# Design review: a minibinder against a CheX-like protein

The target was a chemotaxis phosphatase CheX-like domain-containing protein from Eubacteriales.

Target sequence: MNNKYINGFIQAIATVFESFSGRRINCRQVNCISKNNCANDILVMIGLIGDVNGSFYMSMNAEIGQQLASELLGGIEINEVDELVASAVSELCNMIIGNACSAISSDSVHVDITPPTVMLGEQAEYNDENTFYNIPVELEQLGIIDFDLNLKTA

Starting binder sequence: MKKVKLNIPYKDKKELYLAIEFFLKEFYGTSDLELFILEFDEYFIYISPKDPSKFSNVKIKPKN

The two are predicted to dock like this:
């Protein structure tokens, strides 16, 4: 169950980052964790609802978020985590989840997503009722973005 | 209690509250909107519990 969904998410992450930022990515070792995926400076979360239920998180420090937003906006300088950064990481996350959910959905499996929720300036512990798959993704010459995934069938 | 600062891109109120309720369930263990104060500005939503003592074992920790 878990492996077929995890690989789909990894593929979606790779596809979107290479398409949008032109950066090569390196998915480091996937880890199983039980909570404490505290947000650095930026946490984006998406709920999955339907035949598959769960949570998808993308978290990064402010510098990474600012640089990604700058790149998506044509190279303008961004010096703080503001609404432009929130918009940029939301769009990025939407594209990742849309790509990943396209691979999960079928005639017999239907999954809807919530809009992305961007949480700024807070550290948070996730719901620890379930195991999360942590996918640390290294972006060429930029740093690491953490993706955390918890999925279960309804 | 420190307010949680959120940005949610939504196209209608149904999507907005779906995302808010998902967030509240995930981080506070309840989606009961009546337990929270929601404040809106042009770009952000600020959320805090009306009675912080009801959430002593919450999944959200304030930034240091």
């Amino acid at each position: 169950m878990n492996n077929k969904y995890i690989n789909g998410f990894i593929q979606a992450i790779a596809t979107v980052f290479e398409s949008f930022s032109g950066r090569r990515i390196n998915c480091r070792q996937v880890n199983c964790i039980s909570k404490n995926n505290c947000a650095n400076d930026i946490l984006v979360m998406i709920g999955l609802i339907g035949d598959v239920n769960g949570s998808f998180y993308m978290s990064m420090n402010a510098e990474i978020g600012q640089q990604l937003a700058s790149e998506l906006l044509g190279g303008i300088e961004i010096n703080e985590v503001d609404e432009l950064v929130a918009s940029a990481v939301s769009e990025l996350c939407n594209m990742i989840i849309g790509n990943a959910c396209s691979a999960i959905s079928s005639d017999s499996v239907h999954v809807d997503i919530t809009p992305p929720t961007v949480m700024l300036g807070e550290q948070a512990e996730y719901n620890d009722e379930n195991t999360f798959y942590n996918i640390p993704v290294e972006l060429e010459q930029l740093g690491i973005i953490d993706f955390d995934l918890n999925l279960k069938t309804a | 209690m420190k307010k949680v600062k959120l940005n949610i891109p939504y196209k209608d109120k149904k999507e907005l509250y779906l995302a808010i309720e998902f967030f509240l369930k995930e981080f506070y263990g309840t989606s009961d909107l009546e337990l929270f104060i929601l404040e809106f500005d042009e770009y952000f939503i600020y959320i805090s519990p009306k009675d912080p003592s009801k959430f002593s074992n919450v999944k959200i920790k304030p930034k240091n």

All structures and binding effects described here were computed, and none was tested experimentally.

Design 1. With p.Lys5Arg, p.Ala19Glu and p.Phe27Ser, binding was predicted to be far poorer than for the starting binder, the initial baseline. No reliable complex emerged. Binder Lys5 had made a backbone hydrogen bond to target Leu120, Ala19 had rested on target Pro115, and Phe27 had covered target Leu43, Met45, Tyr57, Met119, Ala124 and Tyr126. Stripping the ring from that largely hydrophobic patch was a plausible cause, though not an isolated one.

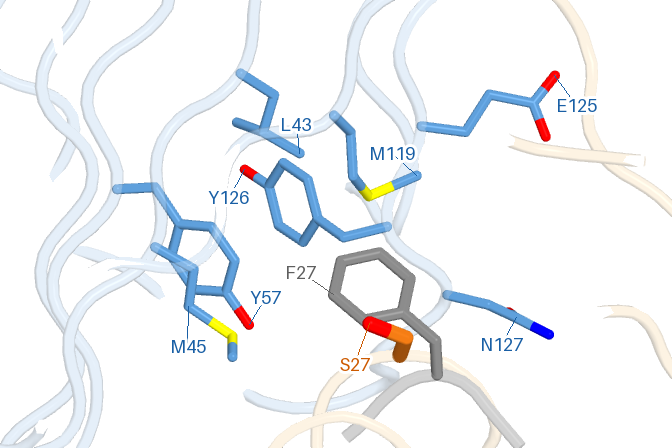
Binder p.Phe27Ser near target Leu43, Met45, Tyr57 and Met119, with the old side chain gray, the new one orange and target residues blue. Only one of the repeated predictions is pictured each time, with dashes for its possible hydrogen bonds; the discussion ignores those that don't recur across predictions.

Design 2. The computed verdict on p.Asn7Lys was essentially unchanged binding. In the binder's first strand, lysine kept asparagine's contact with target Ala86 and its backbone hydrogen bond to Val118, a bond that needs no particular side chain. Binder Phe27 lost touch with target Tyr57 at little apparent cost.

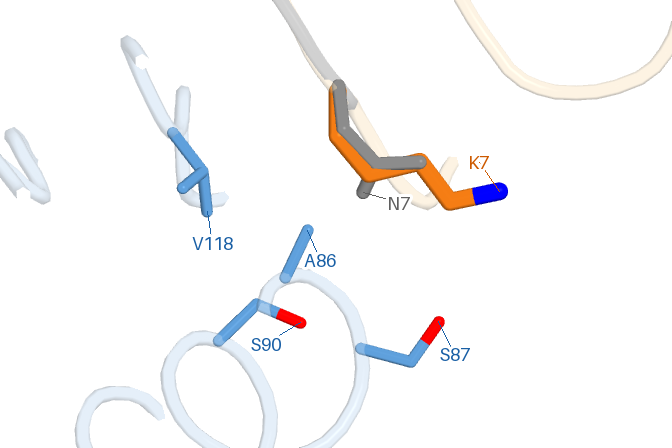
Binder p.Asn7Lys beside target Ala86 and Val118.

Design 3. The p.Lys63Gln variant was expected to bind about as tightly as the baseline. Near the binder's C-terminus, lysine had formed a salt bridge with target Asp41 and touched Gly121, whereas glutamine made no lasting contact. That ion pair therefore seemed dispensable.

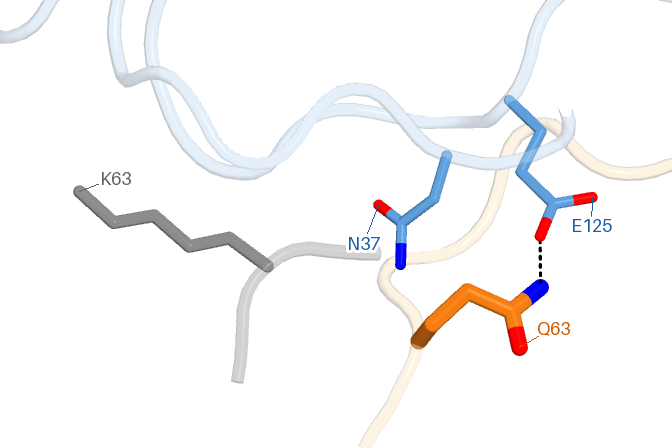
Binder p.Lys63Gln near target Asn37 and Glu125, with the old binder superposed on the new pose.

Design 4. With p.Pro62Tyr, predicted binding was comparable to the baseline. Proline, in the binder's fourth strand, had only grazed target Glu122, and tyrosine lay against it. A charged side chain probably offered the ring little hydrophobic surface to bury.

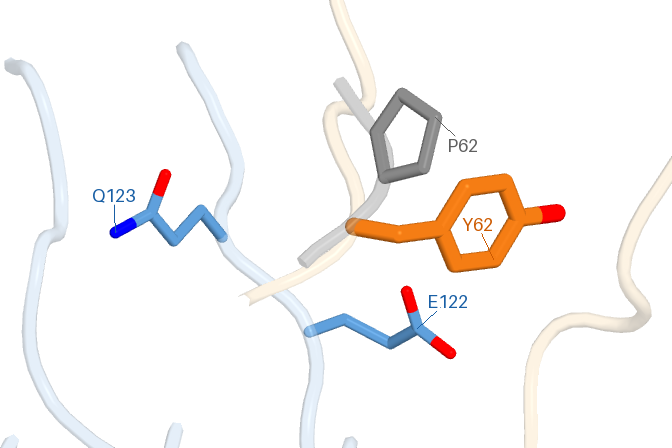
Binder p.Pro62Tyr beside target Glu122 and Gln123.

Design 5. The verdict on p.Glu15Gln, p.Phe22Leu and p.Phe44Tyr was greatly reduced predicted binding, with no dependable pose. On the binder's helix, Glu15 had touched target Pro115, and Phe22 had lain over target Ile46, Gly47, Ser55 and Thr114. Binder loop residue Phe44 had met target Glu83 and Leu120. A flat ring may have suited the surface at Gly47 better than branched leucine, but the three effects could not be separated.

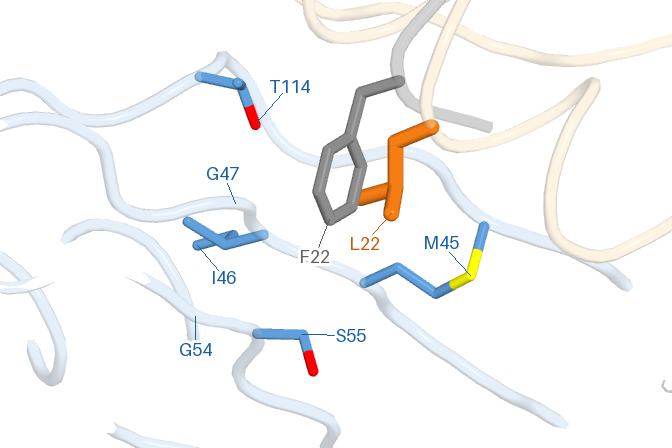
Binder p.Phe22Leu over target Ile46, Gly47, Ser55 and Thr114.

Design 6. The variant carrying p.Lys2Tyr, p.Leu18Val and p.Ala19Leu was predicted to bind far less tightly than the baseline, and no convincing complex formed. Binder Lys2 had made a salt bridge with target Glu122, while helix residues Leu18 and Ala19 had sat on target Thr114 and Pro115. Shrinking one helix side chain and enlarging its neighbor may have spoiled that fit.

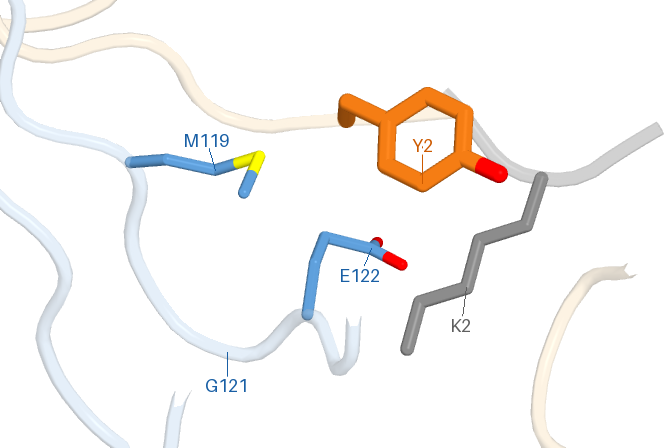
Binder p.Lys2Tyr near target Glu122, with the variant superposed on the earlier design's pose.

Design 7. With p.Glu26Gln, binding was likely to be comparable, according to the prediction. This helix glutamate had hydrogen-bonded to target Ser55 and Tyr57. Glutamine kept the Tyr57 bond and added a backbone bond to target Asn127, while binder Pro9 left target Ser90. Polarity seemed to matter more than charge here.

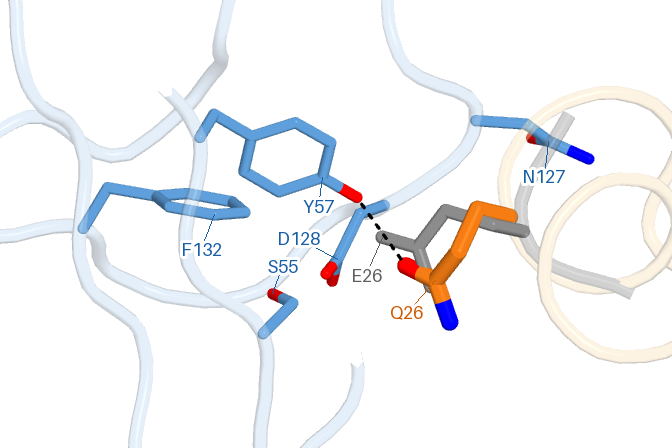
Binder p.Glu26Gln near target Ser55, Tyr57 and Asn127.

Design 8. The computed verdict on p.Asn7Tyr was improved binding, and this design became the baseline. Tyrosine retained the backbone bond to target Val118 and extended the packing from Ala86 alone to Ala86, Ser87 and Val118. The broad ring apparently bridged the target's helix and strand, covering surface that neither asparagine nor lysine had.

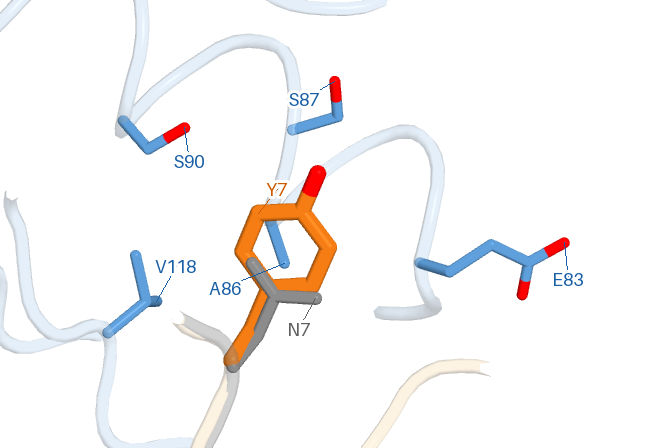
Binder p.Asn7Tyr beside target Ala86, Ser87 and Val118.

Design 9. The variant with p.Lys5Glu, p.Leu6Met and p.Phe27Tyr was expected to bind less tightly than the new baseline. Binder Glu5 kept the backbone bond to target Leu120, but Met6 held only target Thr117, losing Met119. Binder Tyr27 gave up target Met45, Tyr57 and Ala124, and Phe22 lost target Ile46. Thinner hydrophobic packing probably explained the decline, though no single replacement could be blamed.

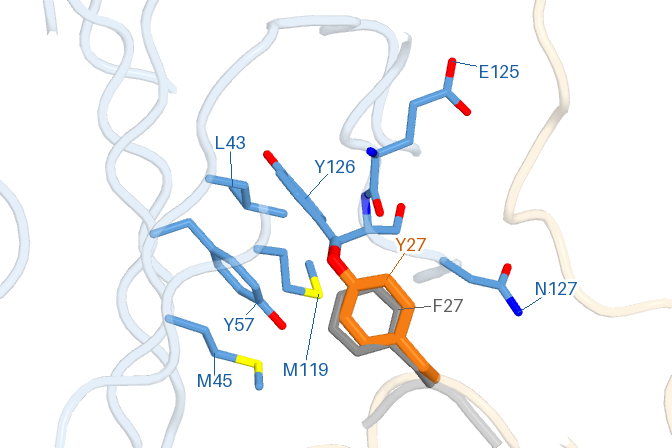
Binder p.Phe27Tyr near target Met45, Tyr57, Met119 and Tyr126.

Design 10. With p.Lys61Arg, predicted binding stayed comparable. In the binder's fourth strand, arginine preserved the backbone bond to target Gln123 and the salt bridge with Glu125, and added some packing on the latter. Either positive side chain seemed to serve.

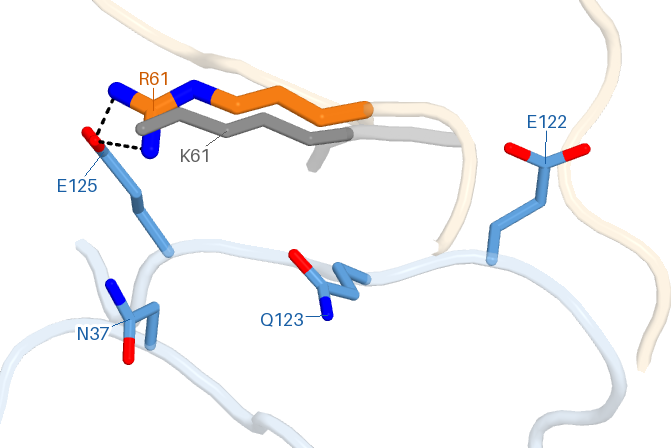
Binder p.Lys61Arg beside target Gln123 and Glu125.

Design 11. The verdict on p.Leu6Lys, p.Tyr43Glu and p.Phe44His was sharply reduced predicted binding, without a trustworthy pose. Binder Leu6 had rested on target Thr117 and Met119. Both binder loop rings had met target Glu83, with Phe44 also reaching Leu120. Charge on a hydrophobic contact, or a glutamate facing Glu83, could each have contributed.

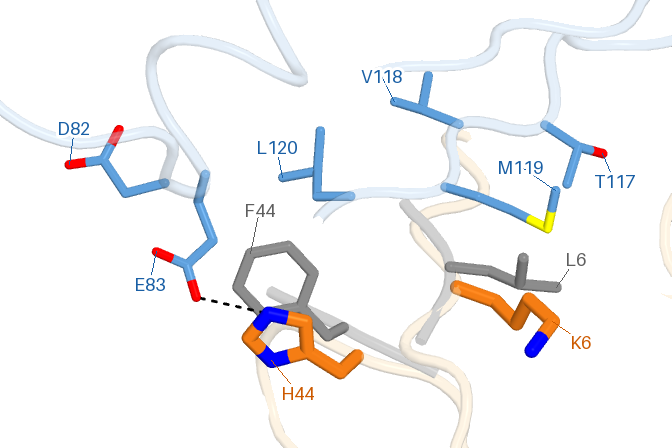
Binder p.Leu6Lys and p.Phe44His near target Glu83, Thr117, Met119 and Leu120.

Design 12. The p.Tyr7Ile variant was predicted to bind less tightly than the baseline. Isoleucine kept the backbone bond to target Val118 and touched Glu83 and Ala86, but no longer packed against Ser87 or Val118. Binder Lys5 and Phe44 also lost their target contacts, which gains at binder Leu18, Lys59 and Lys63 did not offset. The ring's reach apparently mattered more than hydrophobicity alone.

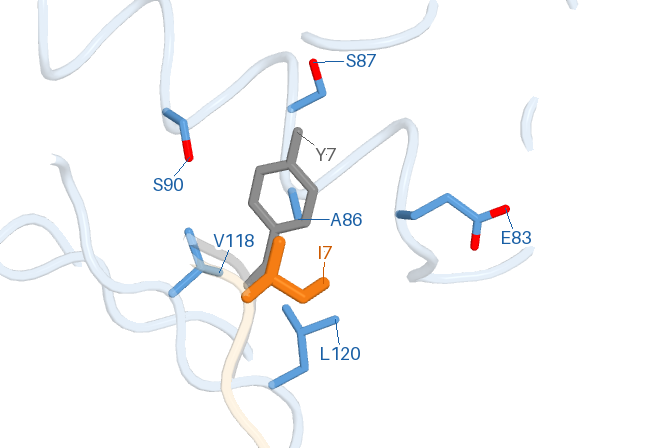
Binder p.Tyr7Ile near target Glu83, Ala86, Ser87 and Val118.

Design 13. With p.Lys2Leu, p.Phe22His and p.Lys61Arg, binding was expected to be comparable. Binder positions 2 and 61 lost their salt bridges to target Glu122 and Glu125. Binder His22 stayed on target Met45 and Gly47, gave up Ile46 and Thr114, and hydrogen-bonded to Ser55. Either these changes were minor or they cancelled out.

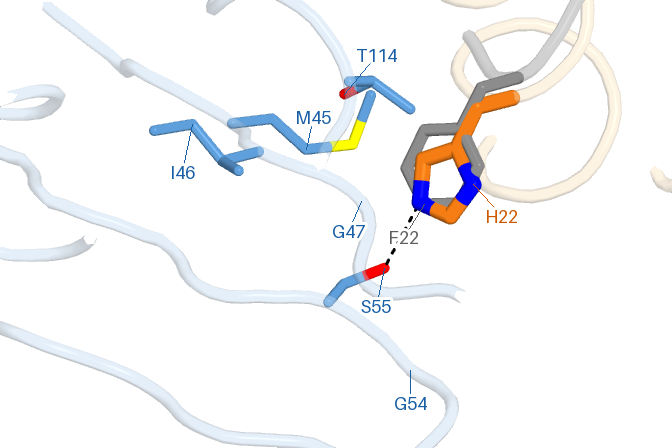
Binder p.Phe22His over target Met45, Gly47 and Ser55.

Design 14. The computed verdict on p.Phe23Leu was essentially unchanged binding. Leucine kept this helix position's contacts with target Met45 and Met119 and added Thr117. Elsewhere, binder Phe22, Phe27 and Lys63 each lost one interaction. A nonpolar side chain without a ring appeared sufficient here.

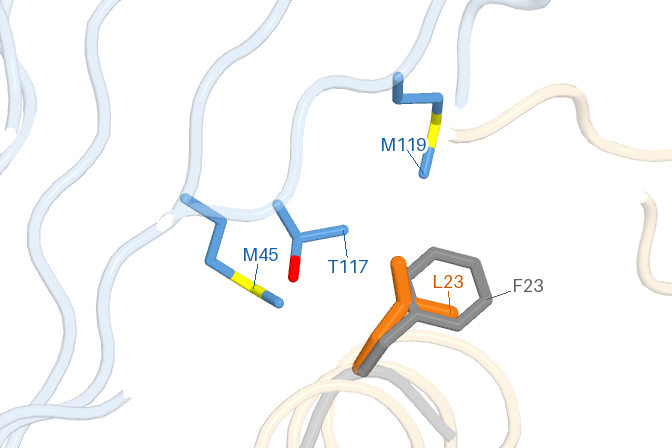
Binder p.Phe23Leu against target Met45, Thr117 and Met119.

Design 15. The variant with p.Ile20Val, p.Phe22His and p.Ile45Val was predicted to bind more tightly and became the baseline, retaining Tyr7. Binder His22 again traded some packing for a hydrogen bond to target Ser55. Positions 20 and 45, in the binder's helix and third strand, made no persistent target contact before or after. Binder Val4 lost target Met119, and Lys5 and Phe44 lost target Leu120. The contacts did not explain the gain, and histidine could not be credited alone, having also appeared in the neutral design 13.

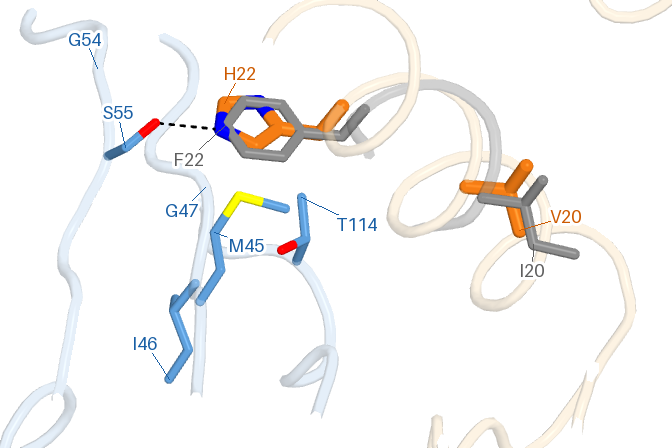
Binder p.Phe22His and p.Ile20Val, with target Met45, Gly47 and Ser55.

Design 16. With p.Glu21Arg, p.Phe44Leu and p.Ile60Val, predicted binding was comparable to the new baseline. Binder helix position 21 stayed clear of the target, Leu44 still touched target Glu83, and Val60 kept isoleucine's contacts with target Glu122 and Ala124. Binder Tyr43 left Glu83, while Lys2 and Lys5 gained contacts with target Glu122 and Leu120, respectively, perhaps in compensation.

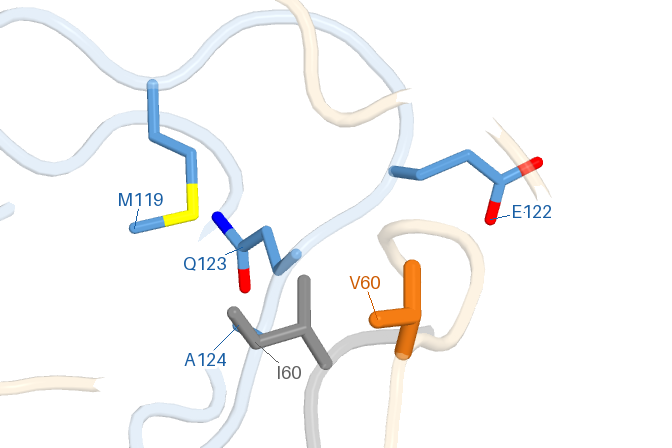
Binder p.Ile60Val beside target Glu122 and Ala124.

Design 17. The verdict on p.Phe44Leu alone was greatly reduced predicted binding. Neither Leu44 nor binder Tyr43 held target Glu83, and binder Lys59 lost its backbone bond to target Glu125. Phenylalanine may have steadied the loop, but design 16 had tolerated the same leucine. Its companion replacements may have compensated, so the need for a ring appeared to depend on context.

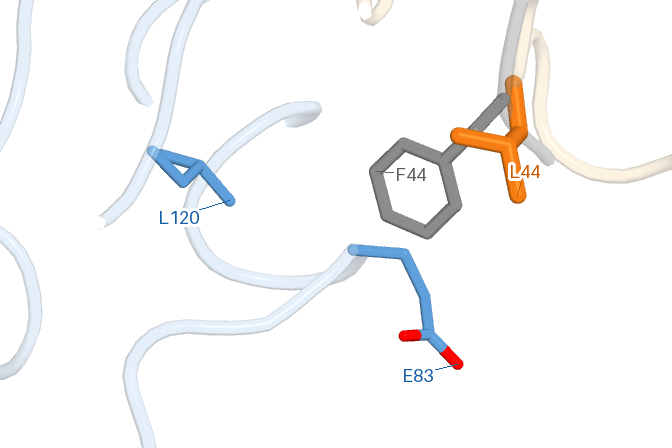
Binder p.Phe44Leu near target Glu83 and Leu120.

The best overall was design 15, carrying p.Asn7Tyr, p.Ile20Val, p.Phe22His and p.Ile45Val. It had a confidently modeled interface and was predicted to bind far better than the starting binder.

Final binder sequence: MKKVKLYIPYKDKKELYLAVEHFLKEFYGTSDLELFILEFDEYFVYISPKDPSKFSNVKIKPKN

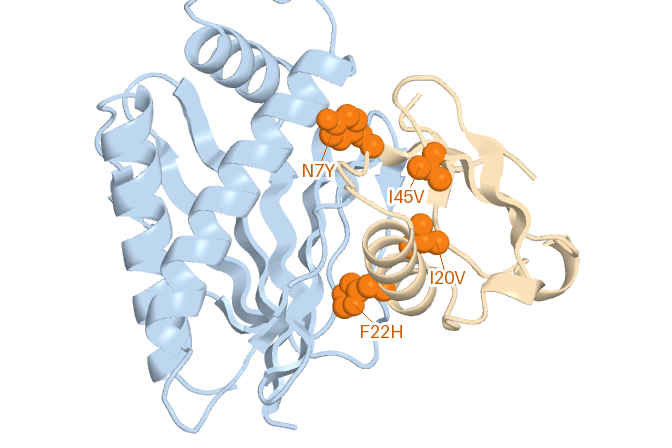
The final complex, with the target pale blue, the binder pale orange and side chains that differ from the start as orange spheres.

The predictions favored a binder that paired its backbone with the target at Val118, Gln123 and Glu125 and covered the hydrophobic patch around target Met45 and Met119. Tyrosine at binder position 7, spanning target Ala86, Ser87, Ser90 and Val118, was the only gain traced to one replacement. Nonpolar side chains lined the patch: Leu6, Phe27, and phenylalanine or leucine at 23. Near target Ser55 and Tyr57, the models accepted histidine or phenylalanine at binder position 22 and glutamate or glutamine at 26. Salt bridges from binder positions 2, 61 and 63 appeared optional.

The predictions argued against isoleucine at binder position 7 and leucine alone at 44, where phenylalanine was the safer partner for target Glu83. They also suggested avoiding polar side chains at binder positions 6 and 27, bulk or charge at 19, leucine at 22 and an acid at 43, although those replacements were only tried in combinations.